Side chains at the interface of a minibinder and a DUF2007 protein

The target is a DUF2007 domain-containing protein from Verrucomicrobiota. Its site spans a helix bearing both nonpolar and charged side chains, neighbouring strands, an acidic loop and part of a second helix.

Target sequence: MGFIWAVKLFYTGPVINTEMLVVMLEKHGINATQEFVDPNQPEDGDLNRPAKVFVPDEDYDRAYQLFYAEREDEL

Starting binder, 77 residues: SRLNSPPAKIAREMLKRAAEVEKPKTKEEFEKLIEKIKEELLKELPEELHKIIEKVAEALKQNIDQLLKFRNAAYSQ

Structure prediction before any mutation:
Amino acid sequence: MGFIWAVKLFYTGPVINTEMLVVMLEKHGINATQEFVDPNQPEDGDLNRPAKVFVPDEDYDRAYQLFYAEREDEL
Amino acid sequence: SRLNSPPAKIAREMLKRAAEVEKPKTKEEFEKLIEKIKEELLKELPEELHKIIEKVAEALKQNIDQLLKFRNAAYSQ
Repeated sequence: MGFIWAVKLFYTGPVINTEMLVVMLEKHGINATQEFVDPNQPEDGDLNRPAKVFVPDEDYDRAYQLFYAEREDEL
Repeated sequence: SRLNSPPAKIAREMLKRAAEVEKPKTKEEFEKLIEKIKEELLKELPEELHKIIEKVAEALKQNIDQLLKFRNAAYSQ
């Protein structure tokens, strides 16, 4: 993860879901980043491993409207 | 900023290809799309990756309800 960017946590879930979310965010011009929830676990390619998705502060409201506006109970 | 394991890279490539196609409206349509993209990668990538490609395609299908929610939410609204 870069140390210059102002980002907010947007989603936490298994890698299979975070990969789709990042793809969709990028399709809408939002440069999301990811990291594992636990960076000390061995890297083994487990797609169910928990990860976090971060979006730039300036894009957070737009990302929220795209993905959460109609499902507010899923926060 | 990218997860670097071969399964994560393959999942991302499959999902990028899936996102380029007009959105499927049903779970069955999305499963067929995943199968088609799997077959494409099997032809394009070296044989040492084929077991991983199969595993990733299966993981996508097993998680398909959540994947459809992300795809449909971002596209429709």

All structures and binding effects described here are computed predictions, not laboratory measurements. Each variant edits the working design, meaning the best binder so far, and edits carry forward only where stated.

Problem: What follows from changing serine 1 to tyrosine and serine 5 to methionine?

Solution: The pair is predicted to weaken binding. Tyr1, like the serine, only grazes target Gln34, while Met5 turns a glancing contact with target Gly45 into packing. These contacts do not explain the loss.

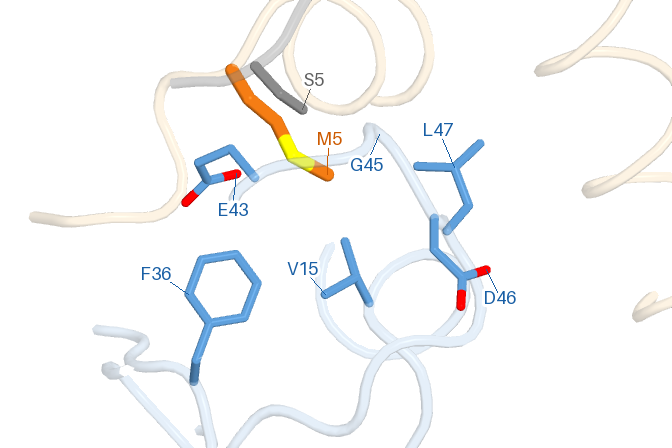
Serine 5 to methionine near target Glu43, Gly45 and Leu47, with the old side chain gray, the new one orange and target residues blue. The close-ups each come from a single predicted structure, whose polar contacts are dashed; a bond that most other predictions lack is treated as absent in the text.

Problem: How does leucine 15 to lysine, in the binder's first helix, fare?

Solution: The variant is expected to be a far weaker binder. Leu15 rests against target Glu19 and Met20, whereas the lysine variant cannot be placed reliably. Burying a charge there is probably costly.

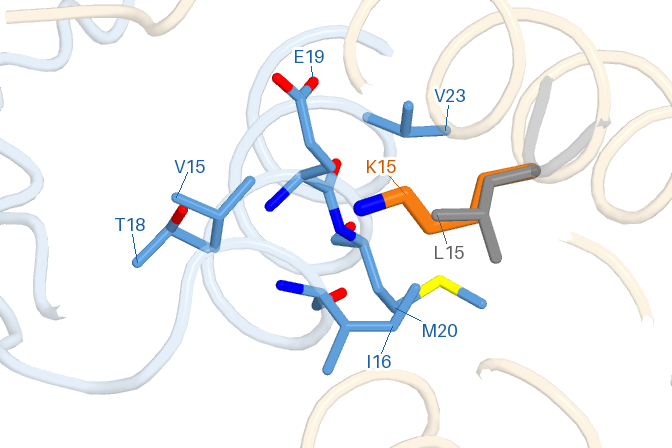
Leucine 15 to lysine, laid onto the earlier pose, by target Glu19 and Met20.

Problem: What does lysine 55 to tyrosine do in the third helix?

Solution: The modelled interface improves, and Tyr55 is kept. Lys55 has no lasting target contact, but the tyrosine lies against target Leu47 and hydrogen-bonds to its backbone, plausibly securing that loop. Binder Ala59 also gains contact with target Ile16 and Leu47, while binder Arg12 stops packing against target Glu19.

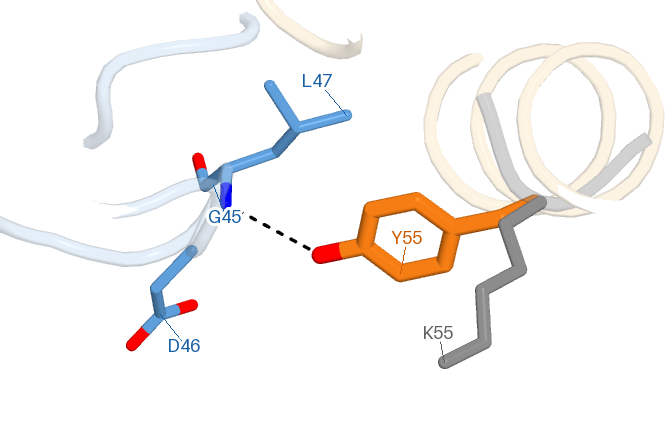
Lysine 55 to tyrosine beside target Gly45, Asp46 and Leu47.

Problem: What comes of alanine 74 to threonine, late in the third helix?

Solution: Predicted binding is about unchanged. Ala74 touches target Met24 and Phe67, and its backbone hydrogen-bonds to target His28; Thr74 merely brushes target Leu66. New contacts elsewhere, including binder Arg71 against target Met24, may compensate.

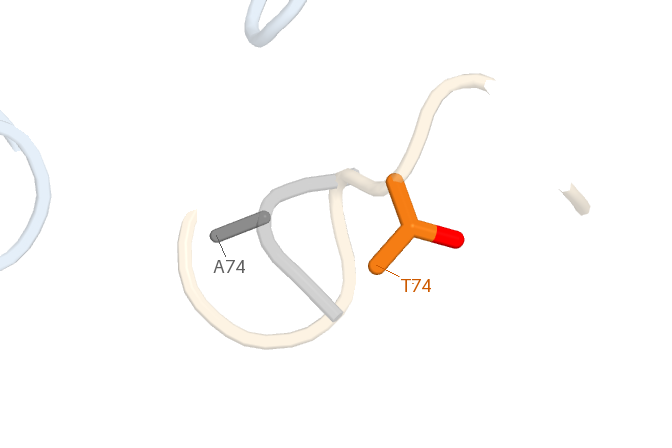
Alanine 74 to threonine, with the old binder laid onto the new pose and no target residue close enough to draw.

Problem: How do alanine 19 to tyrosine and asparagine 63 to leucine fare together?

Solution: The modelled interface deteriorates sharply. Beforehand, the Ala19 backbone hydrogen-bonds to target Lys27 and Asn63 meets target Ile16; afterwards, the binder's placement is uncertain. Crowding by the ring is possible, but neither edit can be singled out.

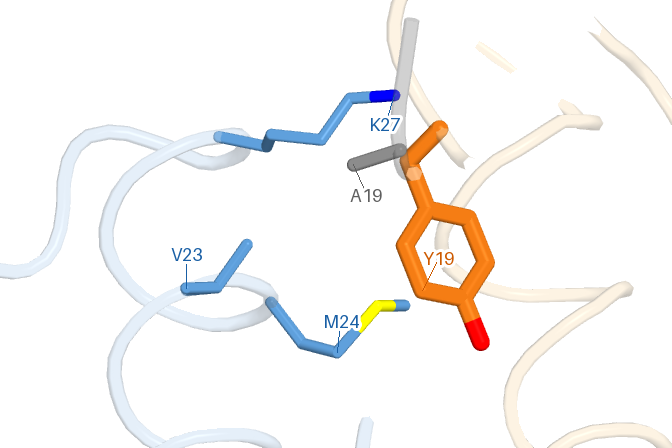
Alanine 19 to tyrosine near target Val23, Met24 and Lys27.

Problem: What is the effect of arginine 12 to lysine in the first helix?

Solution: It is predicted to weaken binding greatly. In the working design, Arg12 forms a salt bridge with target Glu19, while Lys12 hardly reaches target Glu19 and Val23. Charge alone seems insufficient without arginine's length and broad hydrogen-bonding tip.

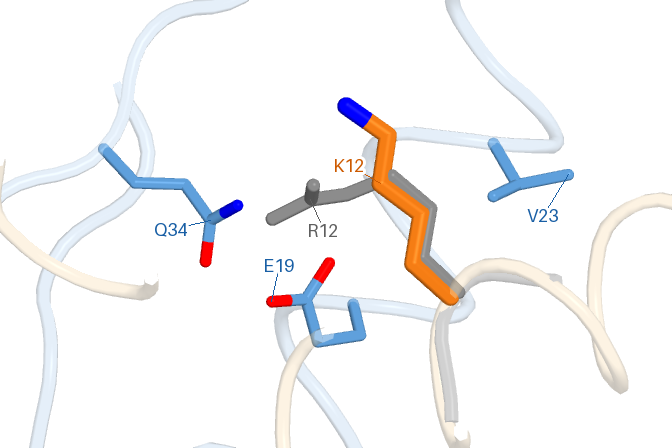
Arginine 12 to lysine with target Glu19, Val23 and Gln34.

Problem: What about alanine 8 to glycine in the same helix?

Solution: A weaker binder is expected. Ala8 lightly touches target Glu19, Glu43 and Leu47, and Gly8 skims only the last. Binder Leu3, Pro7 and Lys16 also lose packing, perhaps because flexible glycine loosens the helix.

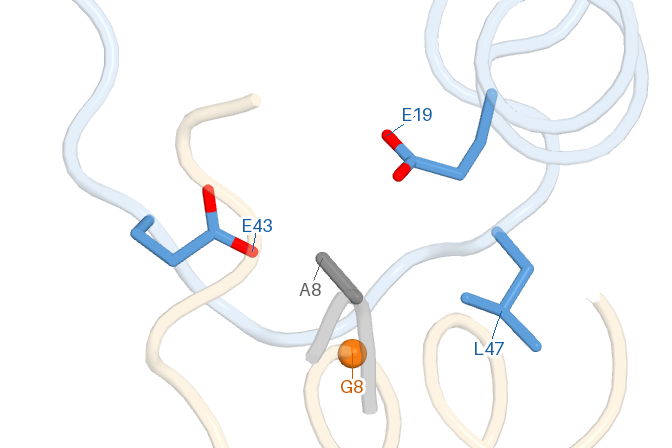
Alanine 8 to glycine near target Glu19, Glu43 and Leu47.

Problem: What happens with alanine 73 to proline plus alanine 74 to serine?

Solution: The modelled interface holds roughly level. Pro73 retains the contact with target Phe67, while Ser74 gives up alanine's contacts and just grazes target Glu70. Binder Arg71 again meets target Met24, possibly offsetting the loss, though it also nears the positive target Lys27.

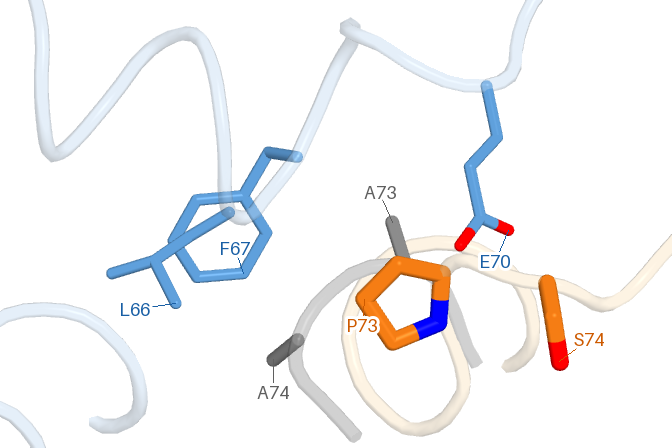
Alanine 73 to proline and alanine 74 to serine by target Leu66, Phe67 and Glu70, with the old binder laid onto the new pose.

Problem: How does serine 5 to lysine, in the binder's opening loop, turn out?

Solution: Predicted binding weakens markedly. In the working design, Ser5 nestles against target Glu43 and makes hydrogen bonds with it and the backbone of target Asp44. Lys5 holds no steady contact, suggesting that fit matters more here than a charge opposite to the acidic loop's.

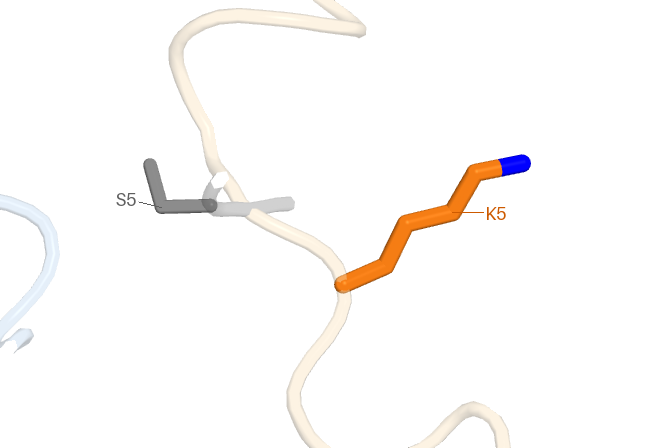
Serine 5 to lysine, with the old binder laid onto the new pose and no target residue within drawing range.

Problem: What results from tyrosine 55 to alanine with phenylalanine 70 to tyrosine?

Solution: This is expected to be a much weaker binder, and no dependable pose emerges. Alanine removes the ring that holds target Leu47, and Tyr70 adds a hydroxyl where Phe70 sits among target Tyr11, Asn17, Met20 and Leu21. Either edit, or both, could be responsible.

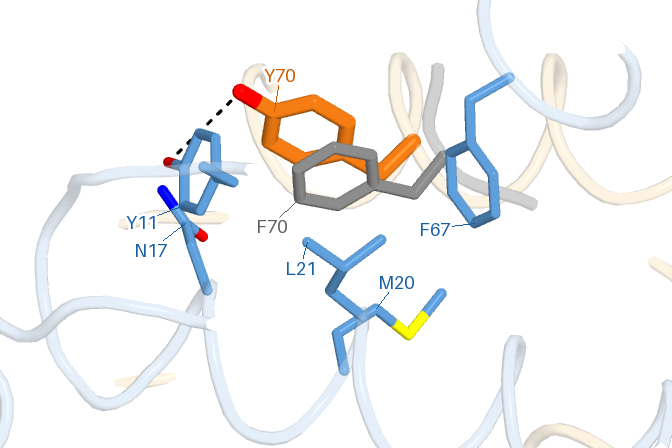
Phenylalanine 70 to tyrosine among target Tyr11, Asn17, Met20 and Leu21.

Problem: What does leucine 3 to phenylalanine do in the opening loop?

Solution: It is predicted to strengthen binding and joins the working design. Phe3 keeps leucine's contacts with target Val15, Gln34 and Phe36 and adds target Glu35 and Ala51. The broad ring probably covers this patch more fully.

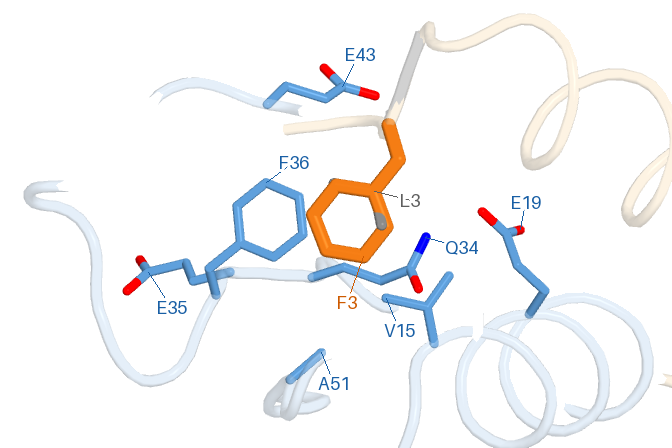
Leucine 3 to phenylalanine with target Val15, Gln34, Glu35, Phe36 and Ala51.

Problem: How do alanine 59 to valine and leucine 60 to alanine affect the third helix's contacts?

Solution: The modelled interface improves, so both carry forward. As before, position 59 touches target Ile16 and Leu47, and position 60 touches Ile16. Binder Ala11 and Leu67 newly reach target Leu47 and Ile16, respectively, although binder Ser1 and Ala19 each lose a hydrogen bond. Redistributed bulk may seat the helices better, but the credit belongs to the pair.

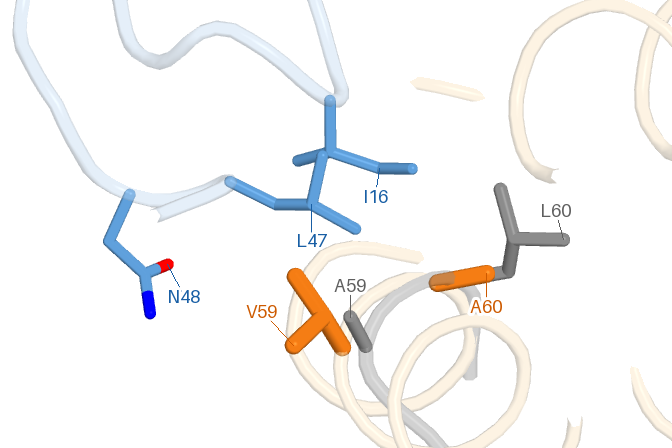
Alanine 59 to valine and leucine 60 to alanine beside target Ile16, Leu47 and Asn48.

Problem: What follows from lysine 69 to arginine, further along that helix?

Solution: Predicted binding stays much the same. Lys69 has no regular target partner, and Arg69 approaches the like-charged target Arg71 at little apparent cost.

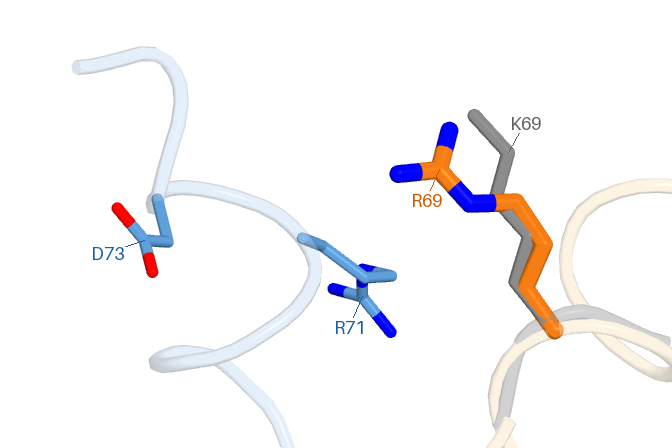
Lysine 69 to arginine near target Arg71 and Asp73.

Problem: How does leucine 15 to threonine fare?

Solution: The modelled interface deteriorates. Thr15 keeps target Met20 but trades target Glu19 for Val23, and binder Ala11 and Arg71 lose packing. Taken with the lysine variant, this suggests a preference for a sizeable nonpolar side chain.

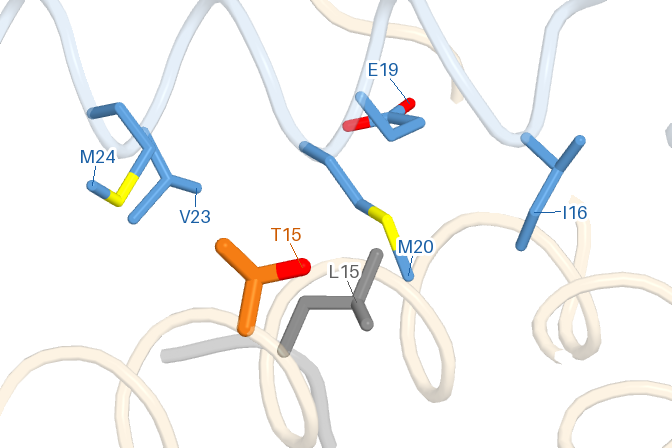
Leucine 15 to threonine by target Glu19, Met20 and Val23.

Problem: What is the effect of arginine 2 to lysine in the opening loop?

Solution: The variant is expected to bind about equally well. Arg2 forms a salt bridge with target Glu26, whereas Lys2 finds no lasting partner, so this bridge appears dispensable.

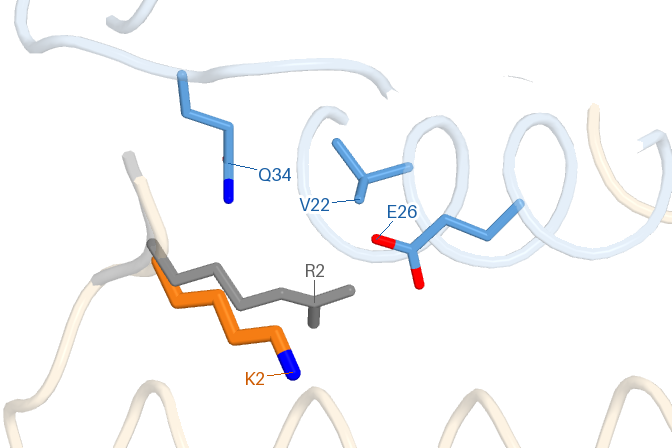
Arginine 2 to lysine near target Val22, Glu26 and Gln34.

Problem: What happens with phenylalanine 3 to alanine and arginine 12 to alanine?

Solution: Together they are predicted to weaken binding severely. Of the ring's partners, Ala3 retains only target Phe36, and Ala12 cannot form the salt bridge to target Glu19. Both losses probably matter, given the earlier single edits, but their shares are unknown.

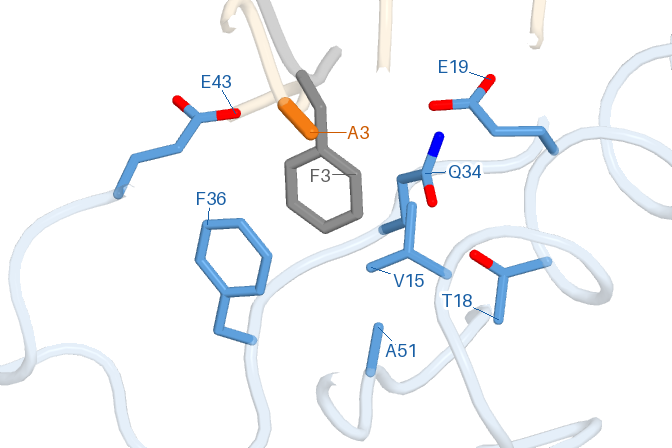
Phenylalanine 3 to alanine with target Val15, Gln34, Phe36 and Ala51.

Problem: What does serine 76 to glutamine do in the binder's tail?

Solution: The modelled interface is essentially unaffected. Neither side chain engages the target consistently, which likely explains the result.

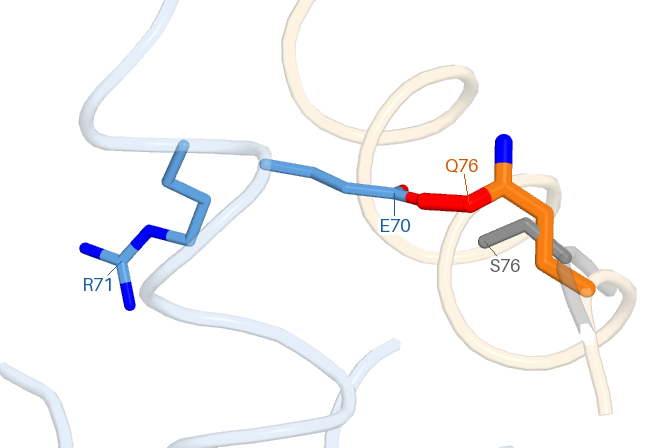
Serine 76 to glutamine near target Glu70 and Arg71.

The best design overall carries leucine 3 to phenylalanine, lysine 55 to tyrosine, alanine 59 to valine and leucine 60 to alanine. It has a confidently modelled interface and is expected to be a far stronger binder than the start.

Its sequence: SRFNSPPAKIAREMLKRAAEVEKPKTKEEFEKLIEKIKEELLKELPEELHKIIEYVAEVAKQNIDQLLKFRNAAYSQ

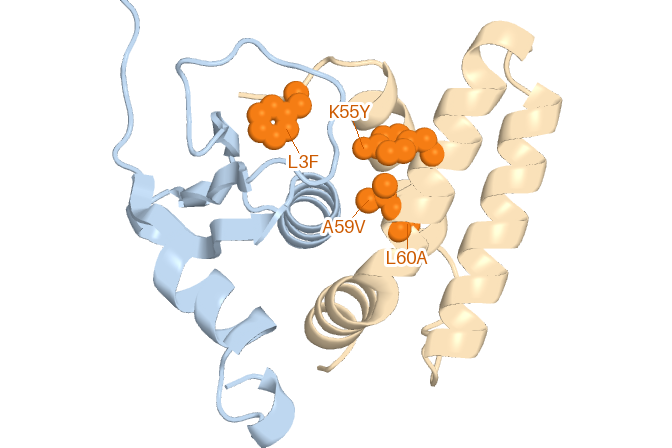
The whole final complex, with the target pale blue, the binder pale orange and side chains that differ from the start as orange spheres.

Against this target, the predictions favor aromatic rings at two binder positions: Phe3 over target Val15, Phe36 and their neighbours, and Tyr55 against target Leu47, with a hydrogen bond to its backbone. Along the target's helix, they favor nonpolar Leu15 on target Met20, the Val59 and Ala60 pair at target Ile16, and arginine at position 12 for target Glu19. Binder Phe70 also packs broadly there, though it is never edited alone. Small, polar Ser5 suits the target's acidic loop.

The predictions disfavor lysine at binder positions 5, 12 and 15, threonine at 15 and glycine at 8, as well as Tyr19 combined with Leu63 and Ala55 combined with Tyr70. Binder positions 2, 69, 73, 74 and 76 tolerate the edits tried, with no clear predicted gain.